Binder replacements against a Mesorhizobium DUF2249 protein

The target is a DUF2249 domain-containing protein from Mesorhizobium.

Target sequence: MEDSMGGKARTNLQGRMAEPYDVRRLHPAKKQSAVMSMFDSLEPGHAISVVLDFDPARLKRRFEAFFADDFTWICLELGPREWLVEIGRRKPAR

Starting minibinder: LEEVLRRLREALKSLEEISPDVLLADFPGSNGRVVVLVIPREEYEALKRGDREVAARLVRRFYRQALIEGDEKLARAVARNAEEIARFLQ

In silico complex, binder last:
Amino acid sequence: MEDSMGGKARTNLQGRMAEPYDVRRLHPAKKQSAVMSMFDSLEPGHAISVVLDFDPARLKRRFEAFFADDFTWICLELGPREWLVEIGRRKPAR
Amino acid sequence: LEEVLRRLREALKSLEEISPDVLLADFPGSNGRVVVLVIPREEYEALKRGDREVAARLVRRFYRQALIEGDEKLARAVARNAEEIARFLQ
Repeated sequence: MEDSMGGKARTNLQGRMAEPYDVRRLHPAKKQSAVMSMFDSLEPGHAISVVLDFDPARLKRRFEAFFADDFTWICLELGPREWLVEIGRRKPAR
Repeated sequence: LEEVLRRLREALKSLEEISPDVLLADFPGSNGRVVVLVIPREEYEALKRGDREVAARLVRRFYRQALIEGDEKLARAVARNAEEIARFLQ
């Protein structure tokens, strides 16, 4: 039963259920920029999952630097061949 | 500005499809780094229809991605010319 709504791990950028975004095939120089750009286009309150072929620790630090506390980060698979990370965008507190 | 618009036109001609619903445009920045613009397919289709709100959002994302890549010259150029760039995208 993998279609739980609690994690939002199965949505696309529009908040619909979808496969994770697989960045493994992108040119290495673009992978982190692509993930950061996908997050920037994500609606607040929604989340995406991405499949990575590199250790995401450095990418997470960039998220902290540019997005501060506006994101959530759950690493669902921990390598060494691939990482599956759920990245959520928080709604503004108002 | 003319150089930014020329590069943007070229980036939009060579979109890479990462999934059926997401396109990537590669903009060569002024610092030797690539600024990657993620364009949801729905937004790409709306741009072709001349949707002003989608164009404005894409320009705001362009600005933020330039900042994220540390391209202050590009970021400043985008901020100063946001309305013209948005019209160009339509």

Every complex described here is a computed model, and every binding outcome is a prediction rather than a measurement.

1. What happens with alanine in place of Leu67, in the binder's third helix? Result: Computed binding is about the same. Both side chains only graze target Phe66, so the larger leucine appears to add little. The starting design remains the parent, the best design so far and the one each new variant is built on and compared with.

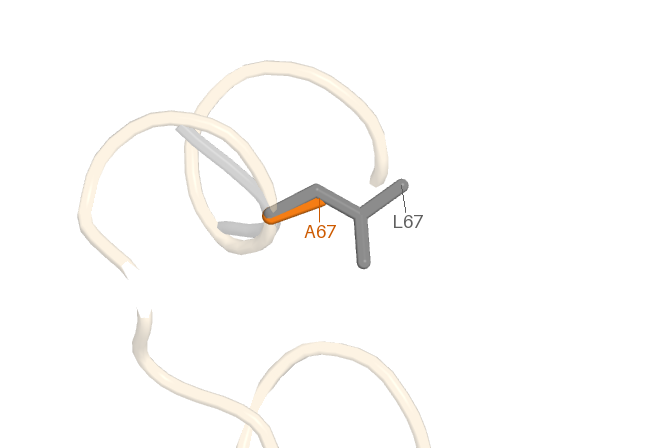
Alanine (orange) in place of binder Leu67 (gray), with no target residue (otherwise blue) near enough to draw. Dashes in these pictures mark polar contacts in a single prediction; the text goes by what most predictions agree on, which may be fewer bonds.

2. How does the binder fare with leucine in place of Ile18, in its first strand, and phenylalanine in place of Arg61, in its third helix? Result: The variant ranks worse. Position 18 keeps target Leu26 but trades Val23 for Tyr21 and Met38. Phe61 adds target Ser37 to its neighbors Asp40 and Ser41, while binder Arg64 nears the like-charged target Arg89. Losing a positive charge beside Asp40 may hurt, but neither replacement is tested alone.

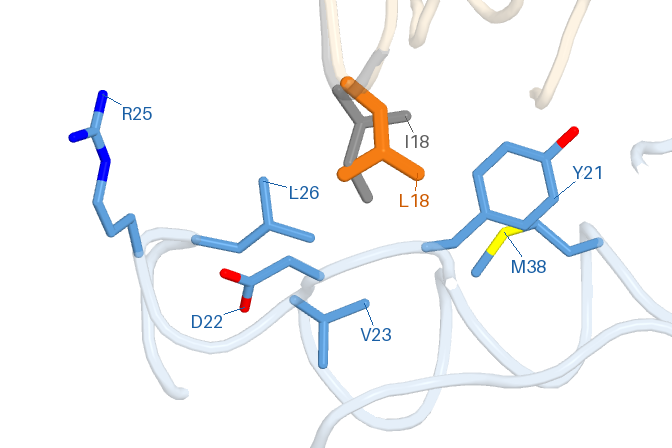
Leucine in place of binder Ile18, with target Tyr21, Val23, Leu26 and Met38.

3. What about tyrosine in place of Asp21, in a binder loop? Result: Computed binding goes down. Aspartate hydrogen-bonds to target Asn12 and Tyr21, whereas the new ring merely rests against Tyr21. Binder Ser19 and Val22 also lose their packing against the target, suggesting that the bulk displaces this stretch.

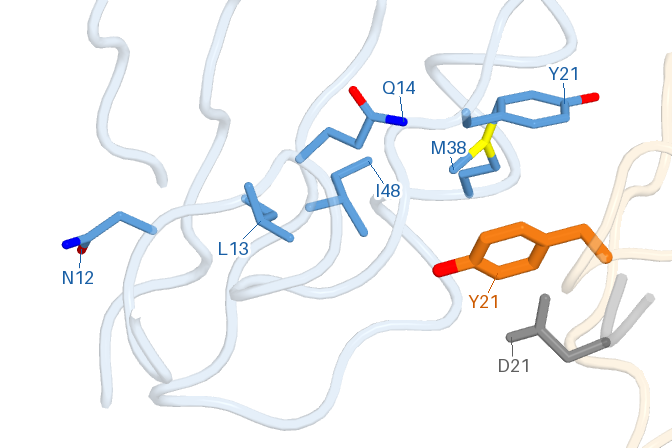
Tyrosine in place of binder Asp21, with target Asn12, Leu13 and Tyr21.

4. Suppose the first strand takes isoleucine in place of Glu17, and the third helix glutamate in place of Ile68? Result: This variant scores below the parent. Position 17 makes no lasting target contact either way. Ile68 nestles against target Met36, Phe66 and Phe67; glutamate loses Met36 and brings a negative charge near target Asp40. That mismatch is the likelier cause, though the pair cannot establish it.

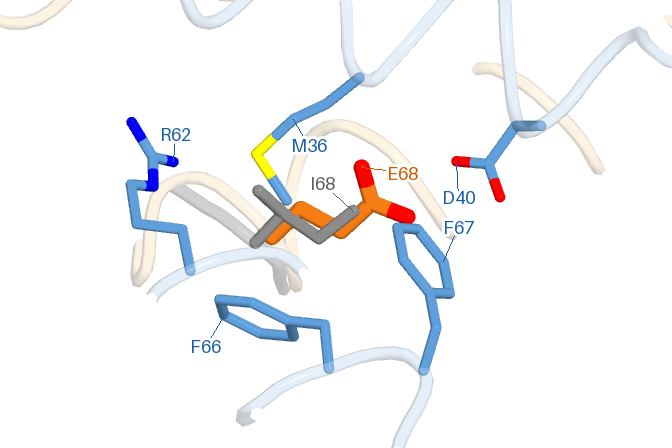
Glutamate in place of binder Ile68, with target Met36, Asp40, Arg62, Phe66 and Phe67.

5. What does leucine in place of binder Glu17 do? Result: The ranking hardly moves. Neither residue holds a contact with the target, and simply removing this charge seems to make little difference.

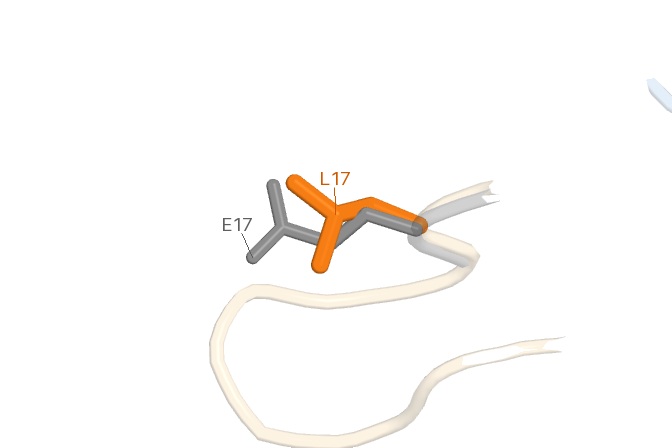
Leucine in place of binder Glu17, with no target residue close enough to show.

6. How does tyrosine do in place of Glu69, in the third helix? Result: It is predicted to weaken binding. Glutamate's hydrogen bond to target Ser33 gives way to simple packing on that serine. Either the lost bond or the added bulk could be responsible.

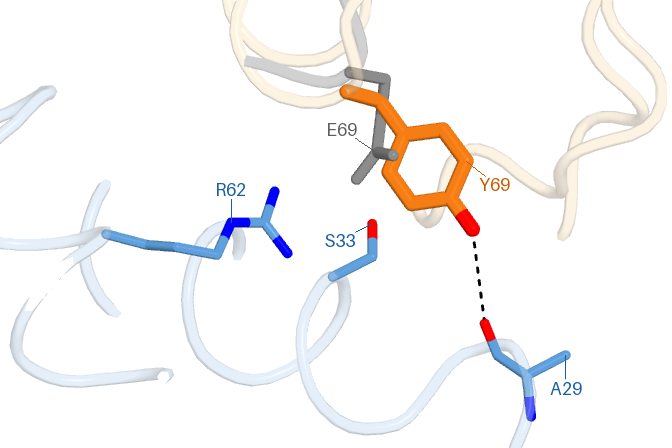
Tyrosine in place of binder Glu69, with target Ala29, Ser33 and Arg62.

7. What follows from lysine in place of Glu16, in the first strand, together with glutamine in place of binder Ile68? Result: The variant ranks far worse. The model cannot place it reliably, so its contacts are unknown. In the parent, Glu16 forms a salt bridge with target Lys30 and Ile68 covers a hydrophobic patch. Reversing the charge of one and making the other polar could both contribute.

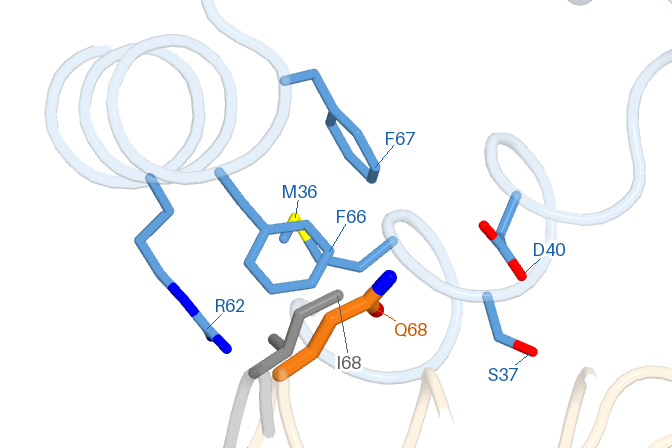
Glutamine in place of binder Ile68, with target Met36, Asp40, Phe66 and Phe67.

8. And serine in place of binder Glu17? Result: Predicted binding is essentially unchanged. The small polar side chain, like the glutamate, finds no steady partner on the target.

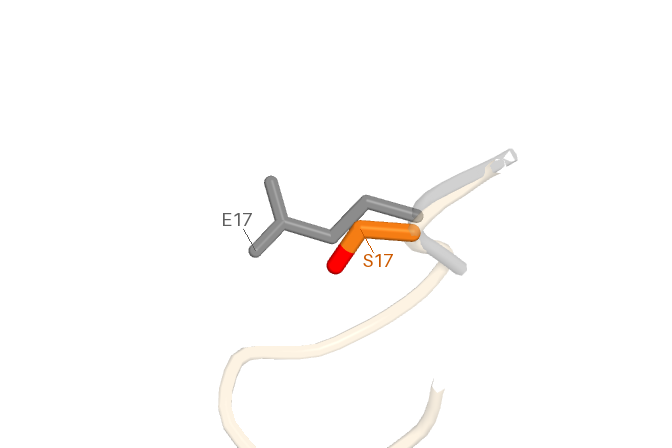
Serine in place of binder Glu17, with no target residue within drawing range.

9. What happens with serine in place of binder Glu69? Result: It scores about level with the parent. The hydrogen bond to target Ser33 disappears and nothing takes over. That bond therefore looks dispensable, which points toward bulk as tyrosine's problem at this position.

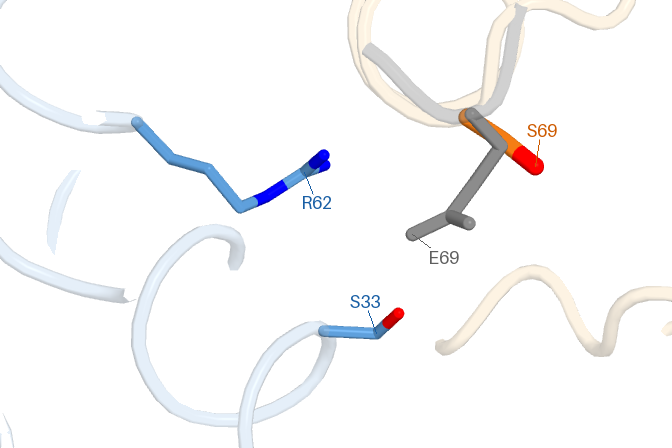
Serine in place of binder Glu69, with target Ser33 and Arg62.

10. What about valine in place of binder Glu17? Result: Computed binding goes up, and this variant becomes the parent. The contacts do not explain why: position 17 still does not engage the target, and binder Val36 loses a backbone hydrogen bond to target Ser37. Valine's branching near the backbone may favor the strand more than leucine or serine does. Isoleucine shares that shape, but its partner replacement in variant 4 could have masked any benefit.

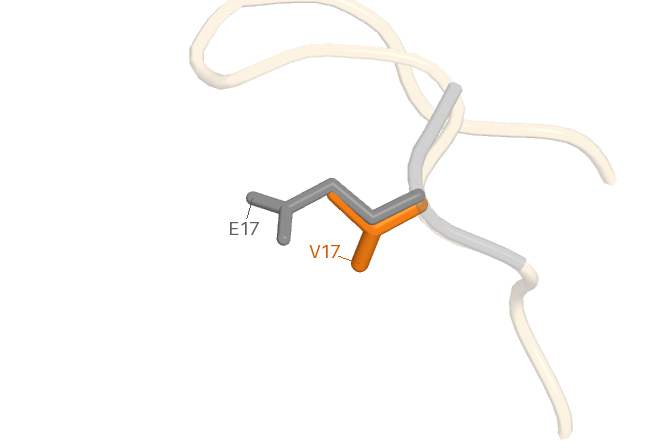
Valine in place of binder Glu17, with no target residue near enough to appear.

11. How does glutamate in place of binder Ile68 fare on its own? Result: It is predicted to bind far worse. Glutamate keeps the backbone hydrogen bond to target Arg62 and still lies against Met36 and Phe66, now with Phe67 too. However, it puts a charge on a hydrophobic patch, close to the like-charged target Asp40. That cost, perhaps with packing lost at binder Val38 and Pro40, seems to outweigh new polar contacts, including a salt bridge from binder Glu69 to target Arg62.

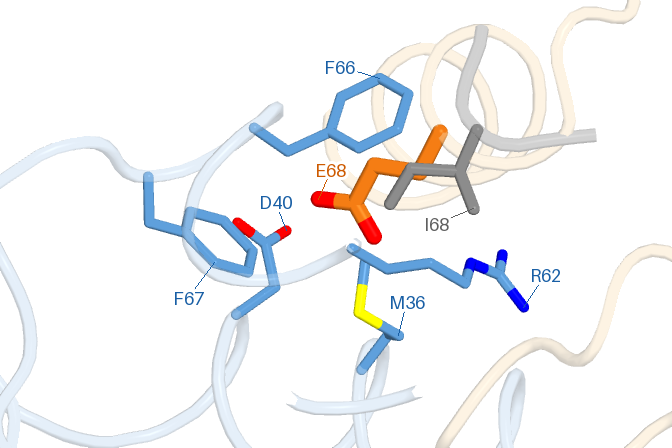
Glutamate in place of binder Ile68, among target Met36, Asp40, Arg62, Phe66 and Phe67.

12. Suppose the binder has arginine in place of Glu16 and lysine in place of Leu67? Result: The pair ranks worse. The salt bridge from position 16 to target Lys30 is gone, and arginine only brushes target Arg25 and Leu26. Position 67 remains at the fringe of target Phe66. Since it tolerated alanine, the charge reversal at 16 is the stronger suspect, though it is not isolated.

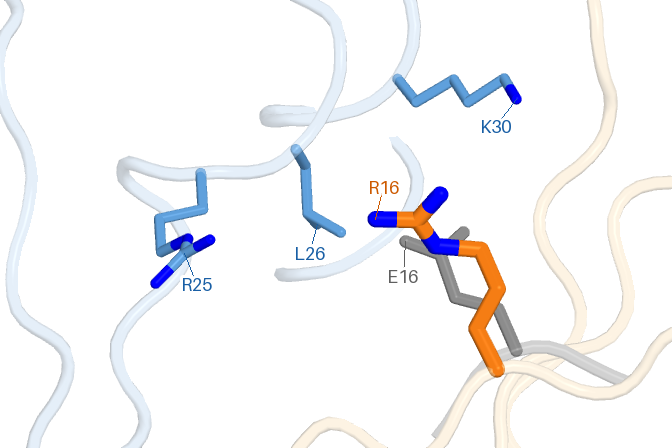
Arginine in place of binder Glu16, with target Arg25, Leu26 and Lys30.

13. What comes of alanine in place of Pro40, in the third strand, with leucine in place of binder Ile68? Result: Computed binding goes down. Proline sits against target Leu13 and Ser41, whereas alanine scarcely reaches Leu13 and Gln14. Leucine preserves isoleucine's contacts with target Met36, Phe66 and Arg62. Lost packing at 40 is a plausible cause, but a subtler misfit at 68 remains possible.

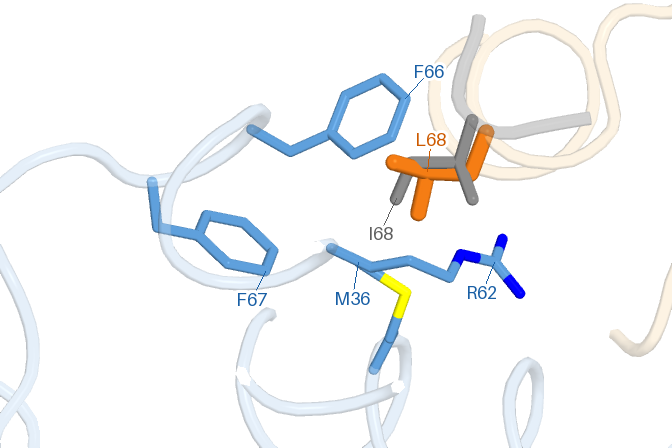
Leucine in place of binder Ile68, with target Met36, Arg62, Phe66 and Phe67.

14. What does alanine do in place of Val38, in the third strand? Result: The variant scores above the parent and succeeds it. Alanine gives up target Ala34 but keeps the backbone hydrogen bond to Ser37 and the packing against Ser37 and Met38. Binder Ile18 now meets target Leu26, binder Val22 meets target Met38, and binder Val36 gains a backbone hydrogen bond to target Ser33. The smaller side chain may let the strands settle closer to the target helix.

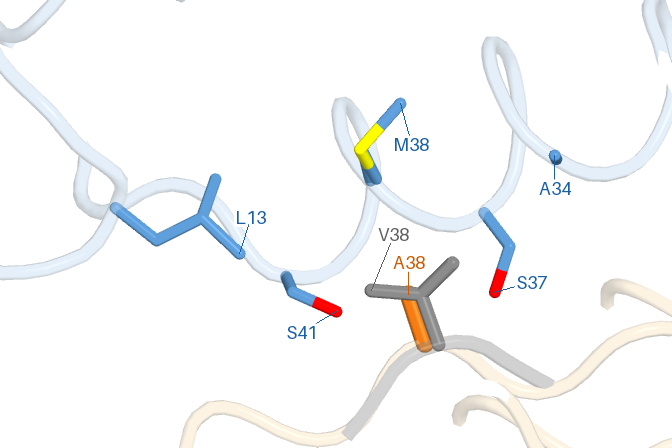
Alanine in place of binder Val38, with target Ala34, Ser37 and Met38.

15. How about tyrosine in place of Leu5, in the first helix, and arginine in place of binder Pro40? Result: Together they are predicted to strengthen binding, and both pass into the new parent. Position 5 has no steady target contact before or after. Arginine loses proline's contact with target Leu13 but adds a hydrogen bond to its packing on Ser41, and binder Arg64 now lies against target Phe67. These gains may explain the result, although an indirect contribution from Tyr5 cannot be excluded.

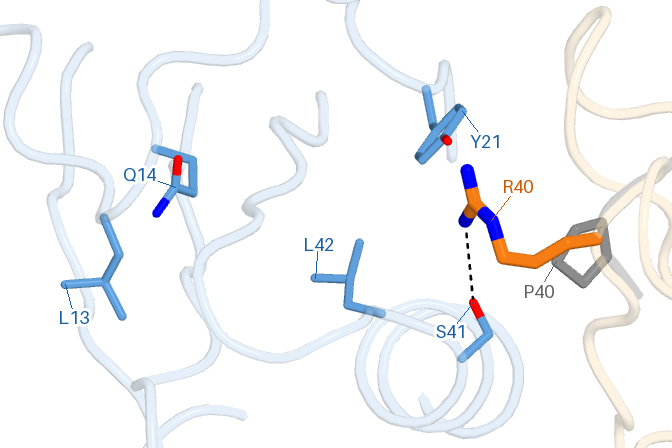
Arginine in place of binder Pro40, with target Leu13, Gln14, Tyr21, Ser41 and Leu42.

16. What happens with leucine in place of Tyr63, in the third helix? Result: The variant ranks about the same. Although this helix supplies several interface residues, neither side chain at 63 engages the target consistently.

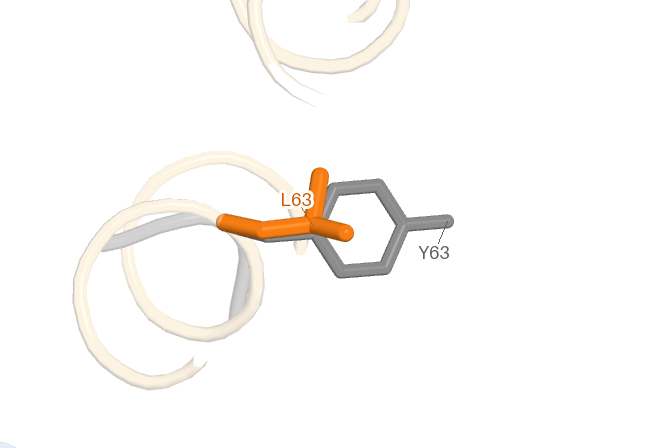
Leucine in place of binder Tyr63, with no target residue close enough to draw.

17. What of arginine in place of Lys13, in the first helix, and serine in place of Glu42, in the second? Result: Computed binding holds steady. Neither position makes a lasting target contact, before or after. The salt bridge that Glu42 forms with target Arg16 in the starting design is already absent in this parent.

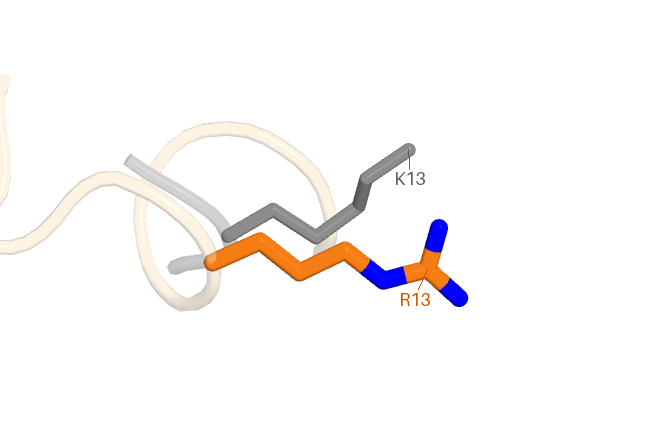
Arginine in place of binder Lys13, with no target residue in drawing range.

18. How does tyrosine fare in place of Leu37, in the third strand? Result: It scores far below the parent. Both residues only skim target Ser37, but contacts disappear elsewhere: binder Ile18 leaves target Leu26, binder Ile68 leaves target Phe67, and binder Val36 loses its backbone hydrogen bond to target Ser37. Such scattered losses suggest that the larger ring disturbs the binder's own packing.

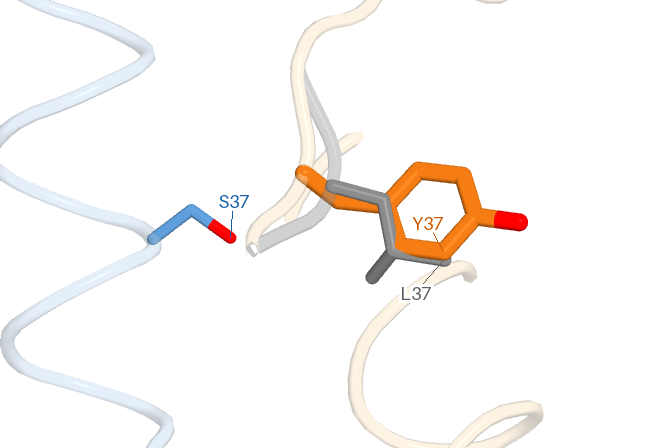
Tyrosine in place of binder Leu37, with target Ser37.

The best design overall is variant 15, which carries tyrosine in place of Leu5, valine in place of Glu17, alanine in place of Val38 and arginine in place of Pro40. It ranks far better than the starting design, and its interface is predicted with confidence.

Final sequence: LEEVYRRLREALKSLEVISPDVLLADFPGSNGRVVVLAIRREEYEALKRGDREVAARLVRRFYRQALIEGDEKLARAVARNAEEIARFLQ

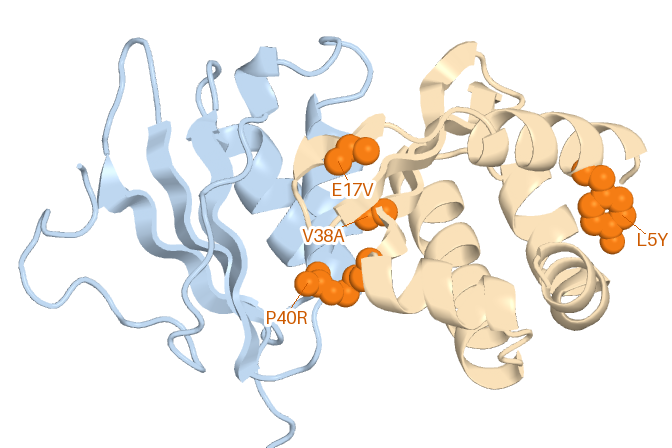
The final complex, with the target in pale blue, the binder in pale orange and the side chains that differ from the start as orange spheres.

What, then, does this target want from a binder? The predictions favor a hydrophobic residue, here isoleucine, at binder position 68 against target Met36, Phe66 and Phe67. They also favor a small side chain at 38 against target Ser37 and Met38, a hydrogen-bonding aspartate at 21 beside target Tyr21, and valine at 17, perhaps for strand support. Paired replacements suggest an acid at 16 facing target Lys30 and arginine at 40 reaching target Ser41.

The modeled interface also rests on hydrophobic binder residues 18, 22 and 24 around target Tyr21, Leu26 and Met38, on hydrogen bonds from binder Val36 and Gln65 to target Ser33 and Ser37, and on salt bridges from binder Asp26 and Arg64 to target Lys30 and Asp40, respectively. In the binder, the predictions disfavor a negative charge at 68, probably a positive one at 16, and a bulky tyrosine at 21, 69 or especially 37.